A phenylalanine set in a loop, with helices nearby, is the landmark of this site on a CbiX/SirB N-terminal domain-containing protein from Desulfomicrobiaceae. The binder is a nanobody, numbered sequentially along its chain.

Target sequence: MHGWIVLAHGSREPRARESFERLVARLGTMVPDRTVVPAYFSLGEPDLPTQVGSLAAAGVRHIRILPLFLLDGVHLRRDIPALVAELAQRWPAVEVRLEPGLHDDPGLLALLAQRLRG

Starting nanobody: QVQLQESGGGLVQAGGSLRLSCAASGSPYRPYLMGWYRQAPGKEREFVAGIRYYVITDYADSVKGRFTISRDNAKNTVYLQMNSLKPEDTAVYYCAVLEDPTESEDYYDEDDMDYWGQGTQVTVSS

Here is the predicted structure of the unmutated complex.
């Protein structure tokens, strides 16, 4: 059984967090054979360690983390990989995998090009 | 705003132990990074121990093996267990919080911290 965490940076603004959570809920309805839950890197709850722990406690043994990041910044290159590595050590019976960010996704480029053409 | 309440300082003989606490309140989420710093008389404030990304612990070389940082997520409180205390550990100990991680290579740069406690005195007598 696979569990998916969609990971956002977070925000001090409640409407931004609510918008992200609605996006994740909608994604879950689009892939109903998977568990899809939100998490925050910062400035929101649940944070990533909490969500990994919750899925592991629920019996999920394969966790995939999709970072909802458009740019390949220092958090995506350094900080999130370090955090994921620490969590994998804390839950050795769980396979924790960090997916690539959206900055290299051909689907994102195609969407943006479509929007630019009008 | 985050408010920090420190406790557990005091006077102890060399070789003894103390446990400091720092409770954070006033935020709807747990602080991402919490750290302990200290300032001895006539010296610059220096990093002691920290917990970042909620789970990763780091220590200054001068305290490794003697001090342990831990966190109680339910109480939003960080603890510093100080064992084998030495007179050179005498200082005012400060709790600090960074709510949102920076892009800095120095995770514990004190100039980046968002909030500071008022400090608690630790005095280690010979």
């Amino acid at each position: 059984m696979h569990g998916w965490i969609v990971l956002a940076h977070g925000s001090r603004e409640p409407r931004a967090r609510e918008s992200f959570e609605r996006l994740v809920a909608r994604l879950g309805t689009m892939v109903p054979d998977r568990t899809v839950v939100p998490a925050y890197f910062s400035l929101g709850e649940p944070d990533l360690p909490t969500q990994v722990g919750s899925l592991a406690a629920a019996g999920v043994r394969h966790i995939r983390i999709l970072p909802l990041f458009l740019l390949d910044g220092v958090h995506l290159r350094r900080d999130i990989p370090a955090l994921v590595a620490e969590l994998a050590q804390r839950w050795p019976a769980v396979e924790v995998r960090l997916e690539p960010g959206l900055h290299d996704d051909p689907g994102l480029l195609a969407l943006l090009a479509q929007r630019l053409r009008g | 705003q985050v408010q920090l309440q420190e406790s557990g300082g005091g006077l102890v003989q060399a070789g003894g132990s103390l446990r400091l606490s720092c409770a954070a309140s006033g935020s709807p989420y747990r602080p991402y990074l919490m750290g302990w710093y200290r300032q001895a008389p006539g010296k610059e404030r220096e990093f002691v121990a920290g917990i970042r990304y909620y789970v990763i612990t780091d220590y200054a070389d001068s305290v490794k093996g003697r001090f342990t940082i831990s966190r109680d997520n339910a109480k939003n409180t960080v603890y510093l267990q100080m064992n084998s205390l030495k007179p050179e550990d005498t200082a005012v100990y400060y709790c600090a919080v960074l709510e949102d991680p920076t892009e800095s290579e120095d995770y514990y740069d004190e100039d980046d911290m968002d909030y500071w406690g008022q400090g608690t005195q630790v005095t280690v007598s010979s």

All structures and binding outcomes here are computed by a model, not measured. Each trial mutates the template, the best nanobody at that point, and is compared with it.

## Trial 1

The model suggests that Y29F/Y54L/D100N/Y107F leaves affinity far lower than before. In the template, Y29 (CDR1) rests on target L43, G44 and E45, and Y54 (CDR2) hydrogen-bonds to the backbone of target F41, the landmark. In CDR3, D100 bonds to target H9 and S42, and Y107 to target R78. The variant sheds hydroxyls and a charge, but cannot be placed reliably, and no single mutation can be blamed.

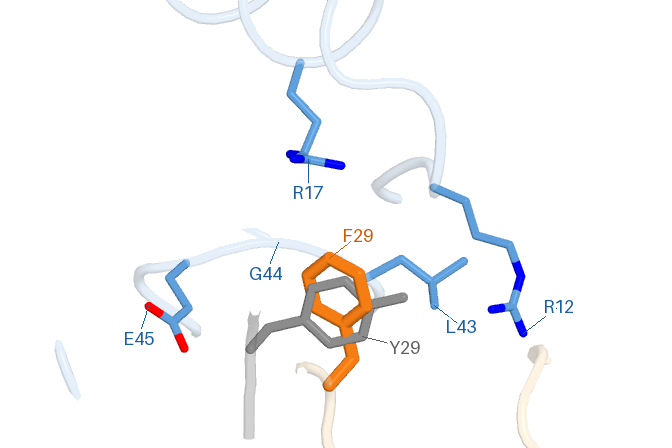
Y29F near target R12, R17 and L43 to E45, with the old side chain gray, the new orange and the target blue. The close-ups each come from a single predicted structure, whose polar contacts are dashed; the text counts only contacts that most of the models share.

## Trial 2

Introduced into the binder, R30K/Y53M/V55I/T102N gives a greatly improved predicted affinity. K30 keeps the backbone bond to target E45, adding a salt bridge to target D47 and a hydrogen bond to target T50. In CDR2, M53 gives up the tyrosine's bond to target D79 but still lies against target F41, D79 and L83. The larger I55 extends valine's reach to target L83 and L87, while N102 remains peripheral. Better charge pairing and fuller hydrophobic packing may both contribute. This variant becomes the template.

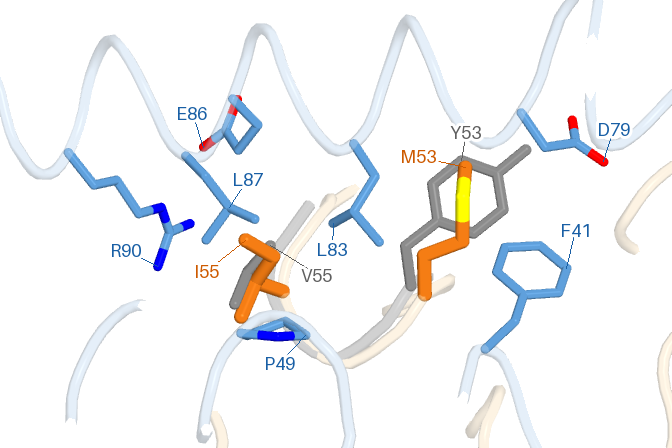
V55I and Y53M among target F41, P49, L83 and L87.

## Trial 3

From what the model says, P28D/Y32R/E99T/S104G likely diminishes binding sharply. It replaces Y32, which lies against target F41, and removes the carboxylate pairing E99 with target R12. P28 only grazes the target, while S104 binds target R78 through its backbone. Losing an ion pair and putting a charge beside an aromatic ring are plausible costs, but no dependable pose emerges.

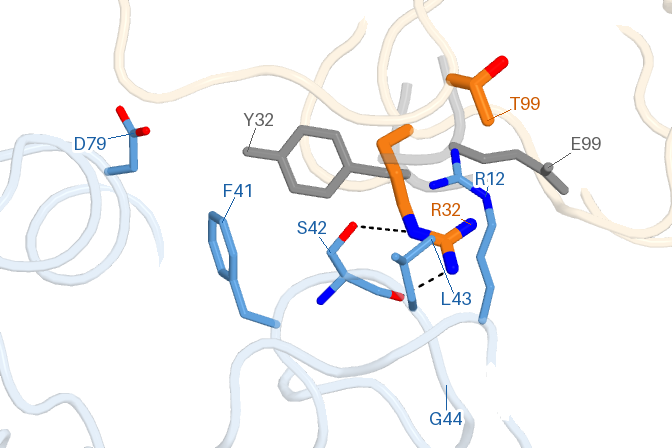
Y32R and E99T near target R12, F41 and S42.

## Trial 4

The model suggests that Y54F leaves affinity higher than before. The ring still contacts target F41, D47 and P49, although the hydrogen bond to the F41 backbone is gone. That bond may not have repaid the cost of stripping water from the hydroxyl. CDR3 also gains contacts, E103 with target G73 and V74, and E105 with target R78. F54 joins the template.

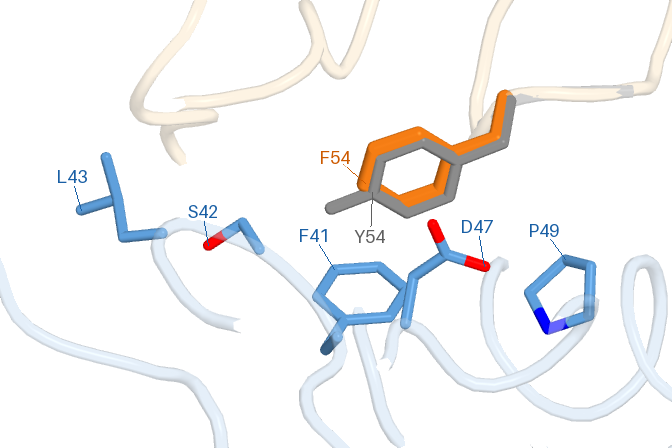
Y54F beside target F41, D47 and P49.

## Trial 5

Introduced into the binder, Y29P/Y32R/N102S/Y107E gives a severely compromised predicted affinity. In the current template, Y29 hydrogen-bonds to target R17 and the backbone of target R12, Y32 leans on target F41 and S42, and Y107 bonds to target R78 and D79. N102 contributes little contact. Proline cannot reproduce the Y29 bonds, and E107 might repel target D79, but without a credible pose these remain conjectures.

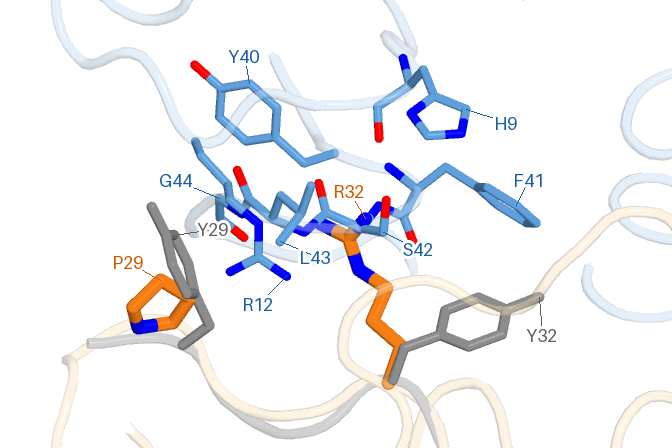
Y29P and Y32R, overlaid on the template's pose, near target R12, F41 and L43.

## Trial 6

From what the model says, N102Y/S104P likely weakens binding greatly. Y102 only brushes target H75, as asparagine did, and P104 retains the backbone bond to target R78. The losses lie elsewhere: K30 with target T50, E103 with target H75, and the salt bridge from binder D114 to target R12. Proline or the bulky ring may reshape CDR3, though the local contacts offer no explanation.

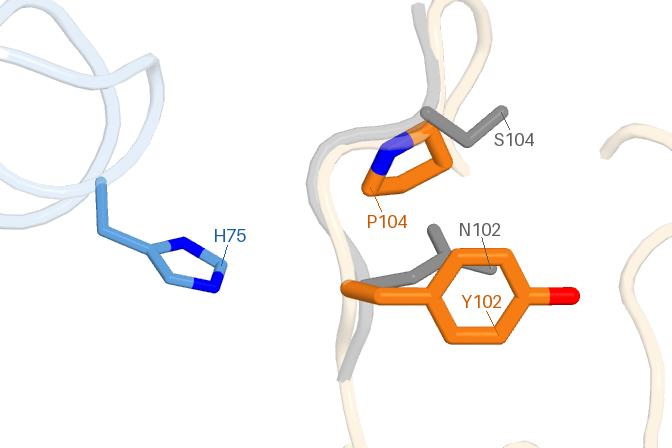
S104P and N102Y near target H75.

## Trial 7

The model suggests that P28D/I56M/N102Y/E103R leaves affinity far below the template's. D28 gains a salt bridge to target R17, M56 keeps contact with target E86, and Y102 stays marginal. R103, however, abandons the glutamate's hold on target G73, V74 and H75, perhaps repelled by nearby target R78. Binder Y29 and S104 also lose their bonds to target R12 and R78, respectively. The new ion pair apparently cannot compensate.

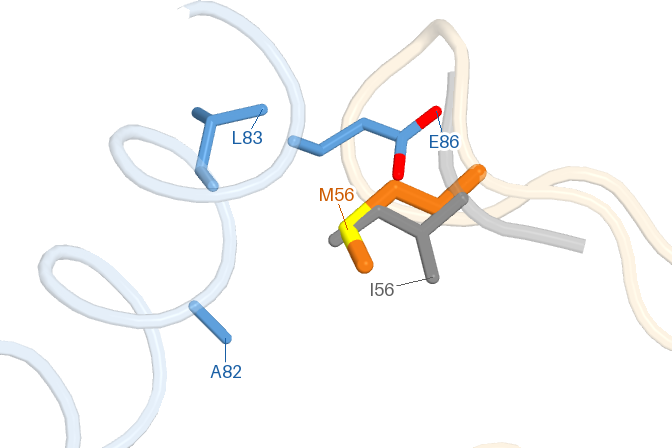
I56M beside target A82, L83 and E86.

## Trial 8

Introduced into the binder, Y29F/I55V gives a much poorer predicted affinity, with no reliable placement. Phenylalanine lacks the hydroxyl available for bonding near target R12 and R17, and valine earlier fell short of target L83 and L87. Either small deletion could matter.

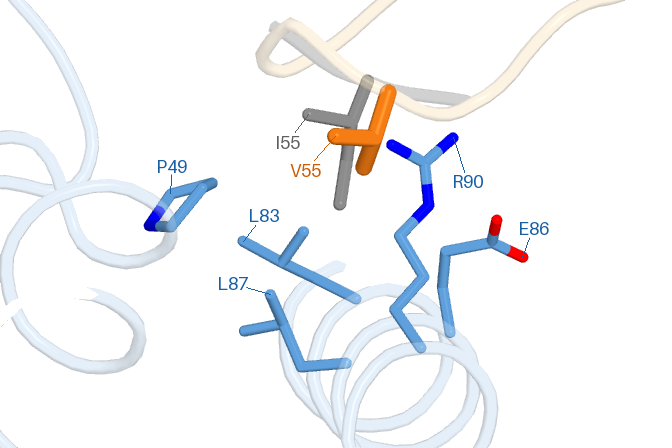
I55V, overlaid on the template's pose, near target P49, L83 and L87.

## Trial 9

From what the model says, R52K likely has little effect on binding. Neither side chain at this CDR2 position makes lasting contact with the target, and the charge is preserved, which may explain the tolerance. The template keeps R52.

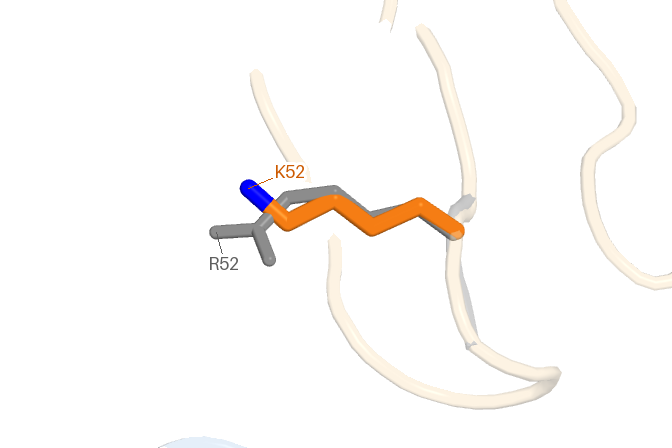
R52K, with no target residue close enough to draw.

## Trial 10

The model suggests that Y29R/I55V leaves affinity much lower than before, and the pose is uncertain. Arginine would bring positive charge toward target R12 and R17, a probable repulsion, while valine offers less surface to the target leucines. Their effects cannot be separated.

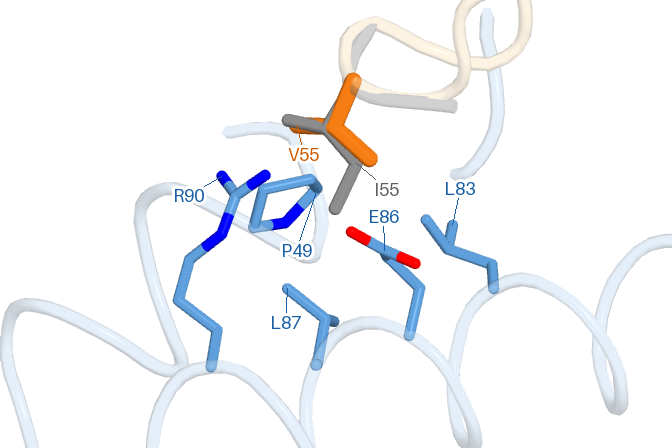
I55V facing target P49, L83, E86, L87 and R90.

## Trial 11

Introduced into the binder, Y29F/E105D gives a heavily reduced predicted affinity. F29 still lies against target R12, R17 and L43, but the tyrosine's hydrogen bonds disappear. D105 trades a backbone bond with target R78 for a salt bridge. Elsewhere, binder K30, E103 and D114 lose contacts with target T50, G73 and R12, respectively.

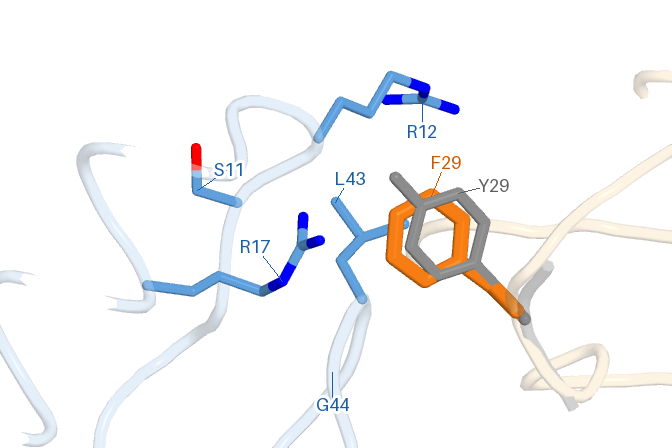
Y29F among target R12, R17, L43 and G44.

## Trial 12

From what the model says, E105D alone likely leaves binding about unchanged. The bond to target R78 runs through the binder's backbone and survives the shortening. By inference, the preceding loss stems mainly from Y29F and its missing hydroxyl. The template keeps E105.

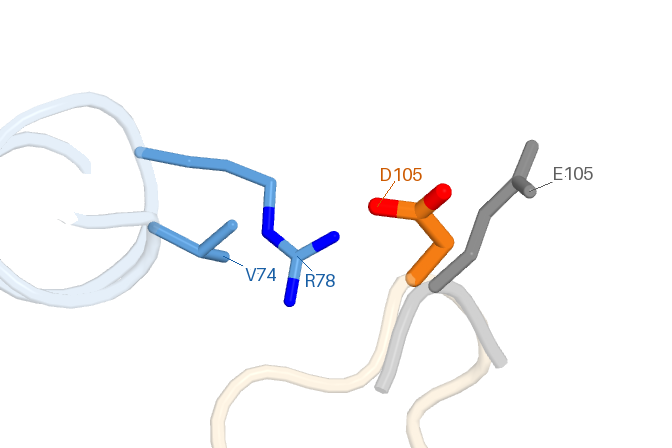
E105D near target V74 and R78.

## Trial 13

The model suggests that Y107F/D114N leaves affinity far weaker, and it finds no convincing pose. These conservative CDR3 mutations remove the hydroxyl that can bond to target R78 and D79 and the charge that pairs with target R12. At least one probably matters.

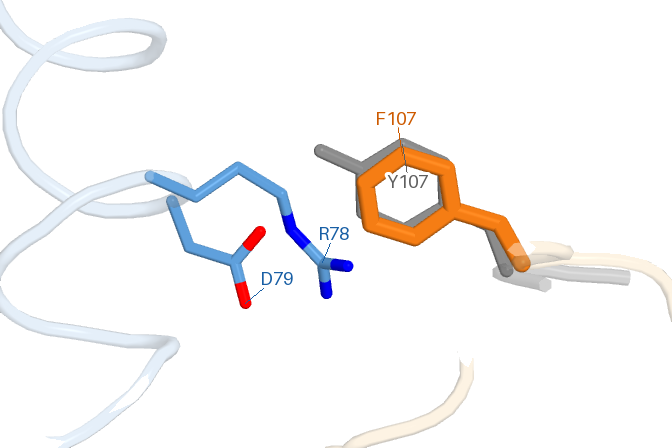
Y107F beside target R78 and D79.

## Trial 14

Introduced into the binder, Y29N/K30R/E103A/S104E gives a markedly worse predicted affinity. N29 loses the tyrosine's bonds and merely skims target G44 and E45. R30 preserves the salt bridge to target D47 but misses target T50. A103 scarcely reaches target V74 and H75, and both E104 and E105 let go of target R78. CDR1 and CDR3 appear to loosen together.

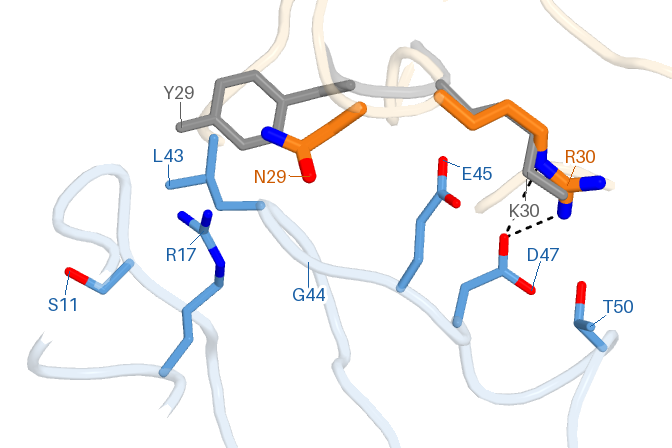
Y29N and K30R near target R17, G44, E45, D47 and T50.

## Trial 15

From what the model says, Y32V/E105I likely enhances binding. The smaller V32 leaves target F41 but still touches target S42, and I105 keeps the backbone bond to target R78. Binder D100 regains its bonds to target H9 and S42, and P101 adds a backbone bond to target H75, although K30 loses target T50 and F54 loses target F41. Removing the ring may let CDR3 settle more closely, but neither mutation is tested alone. Both are kept.

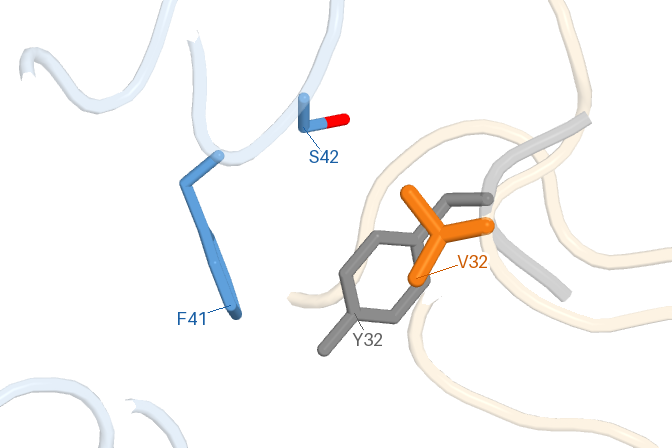
Y32V beside target F41 and S42.

## What the predictions favor

The best design carries R30K/Y32V/Y53M/Y54F/V55I/T102N/E105I. It has a confidently modelled interface and is predicted to bind far better than the starting nanobody.

Final nanobody: QVQLQESGGGLVQAGGSLRLSCAASGSPYKPVLMGWYRQAPGKEREFVAGIRMFIITDYADSVKGRFTISRDNAKNTVYLQMNSLKPEDTAVYYCAVLEDPNESIDYYDEDDMDYWGQGTQVTVSS

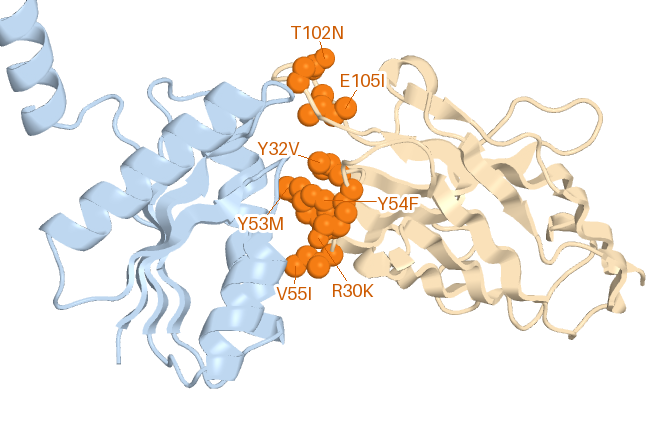
The final complex, with the target pale blue, the binder pale orange and mutated side chains as orange spheres.

The predictions favor a hydrophobic CDR2, with M53, F54 and I55 covering target F41, P49, L83 and L87; only the preference for phenylalanine over tyrosine at 54 is established in isolation. In CDR1, they favor tyrosine at 29, bonding to target R12 and R17, and lysine at 30, opposite target D47, while a small valine fits at 32.

CDR3 supplies polar anchors: acidic E99 for target R12, D100 for target H9 and S42, E103 for the backbone of target V74 and H75, and Y107 for target D79. Position 105 binds through its backbone and accommodates varied side chains.

Replacing Y29 is the clearest thing to avoid. On the weaker evidence of combined mutations, the predictions also disfavor arginine at 32, a return to valine at 55, tyrosine at 102, replacing S104, and removing the CDR3 carboxylates that face the target or the Y107 hydroxyl.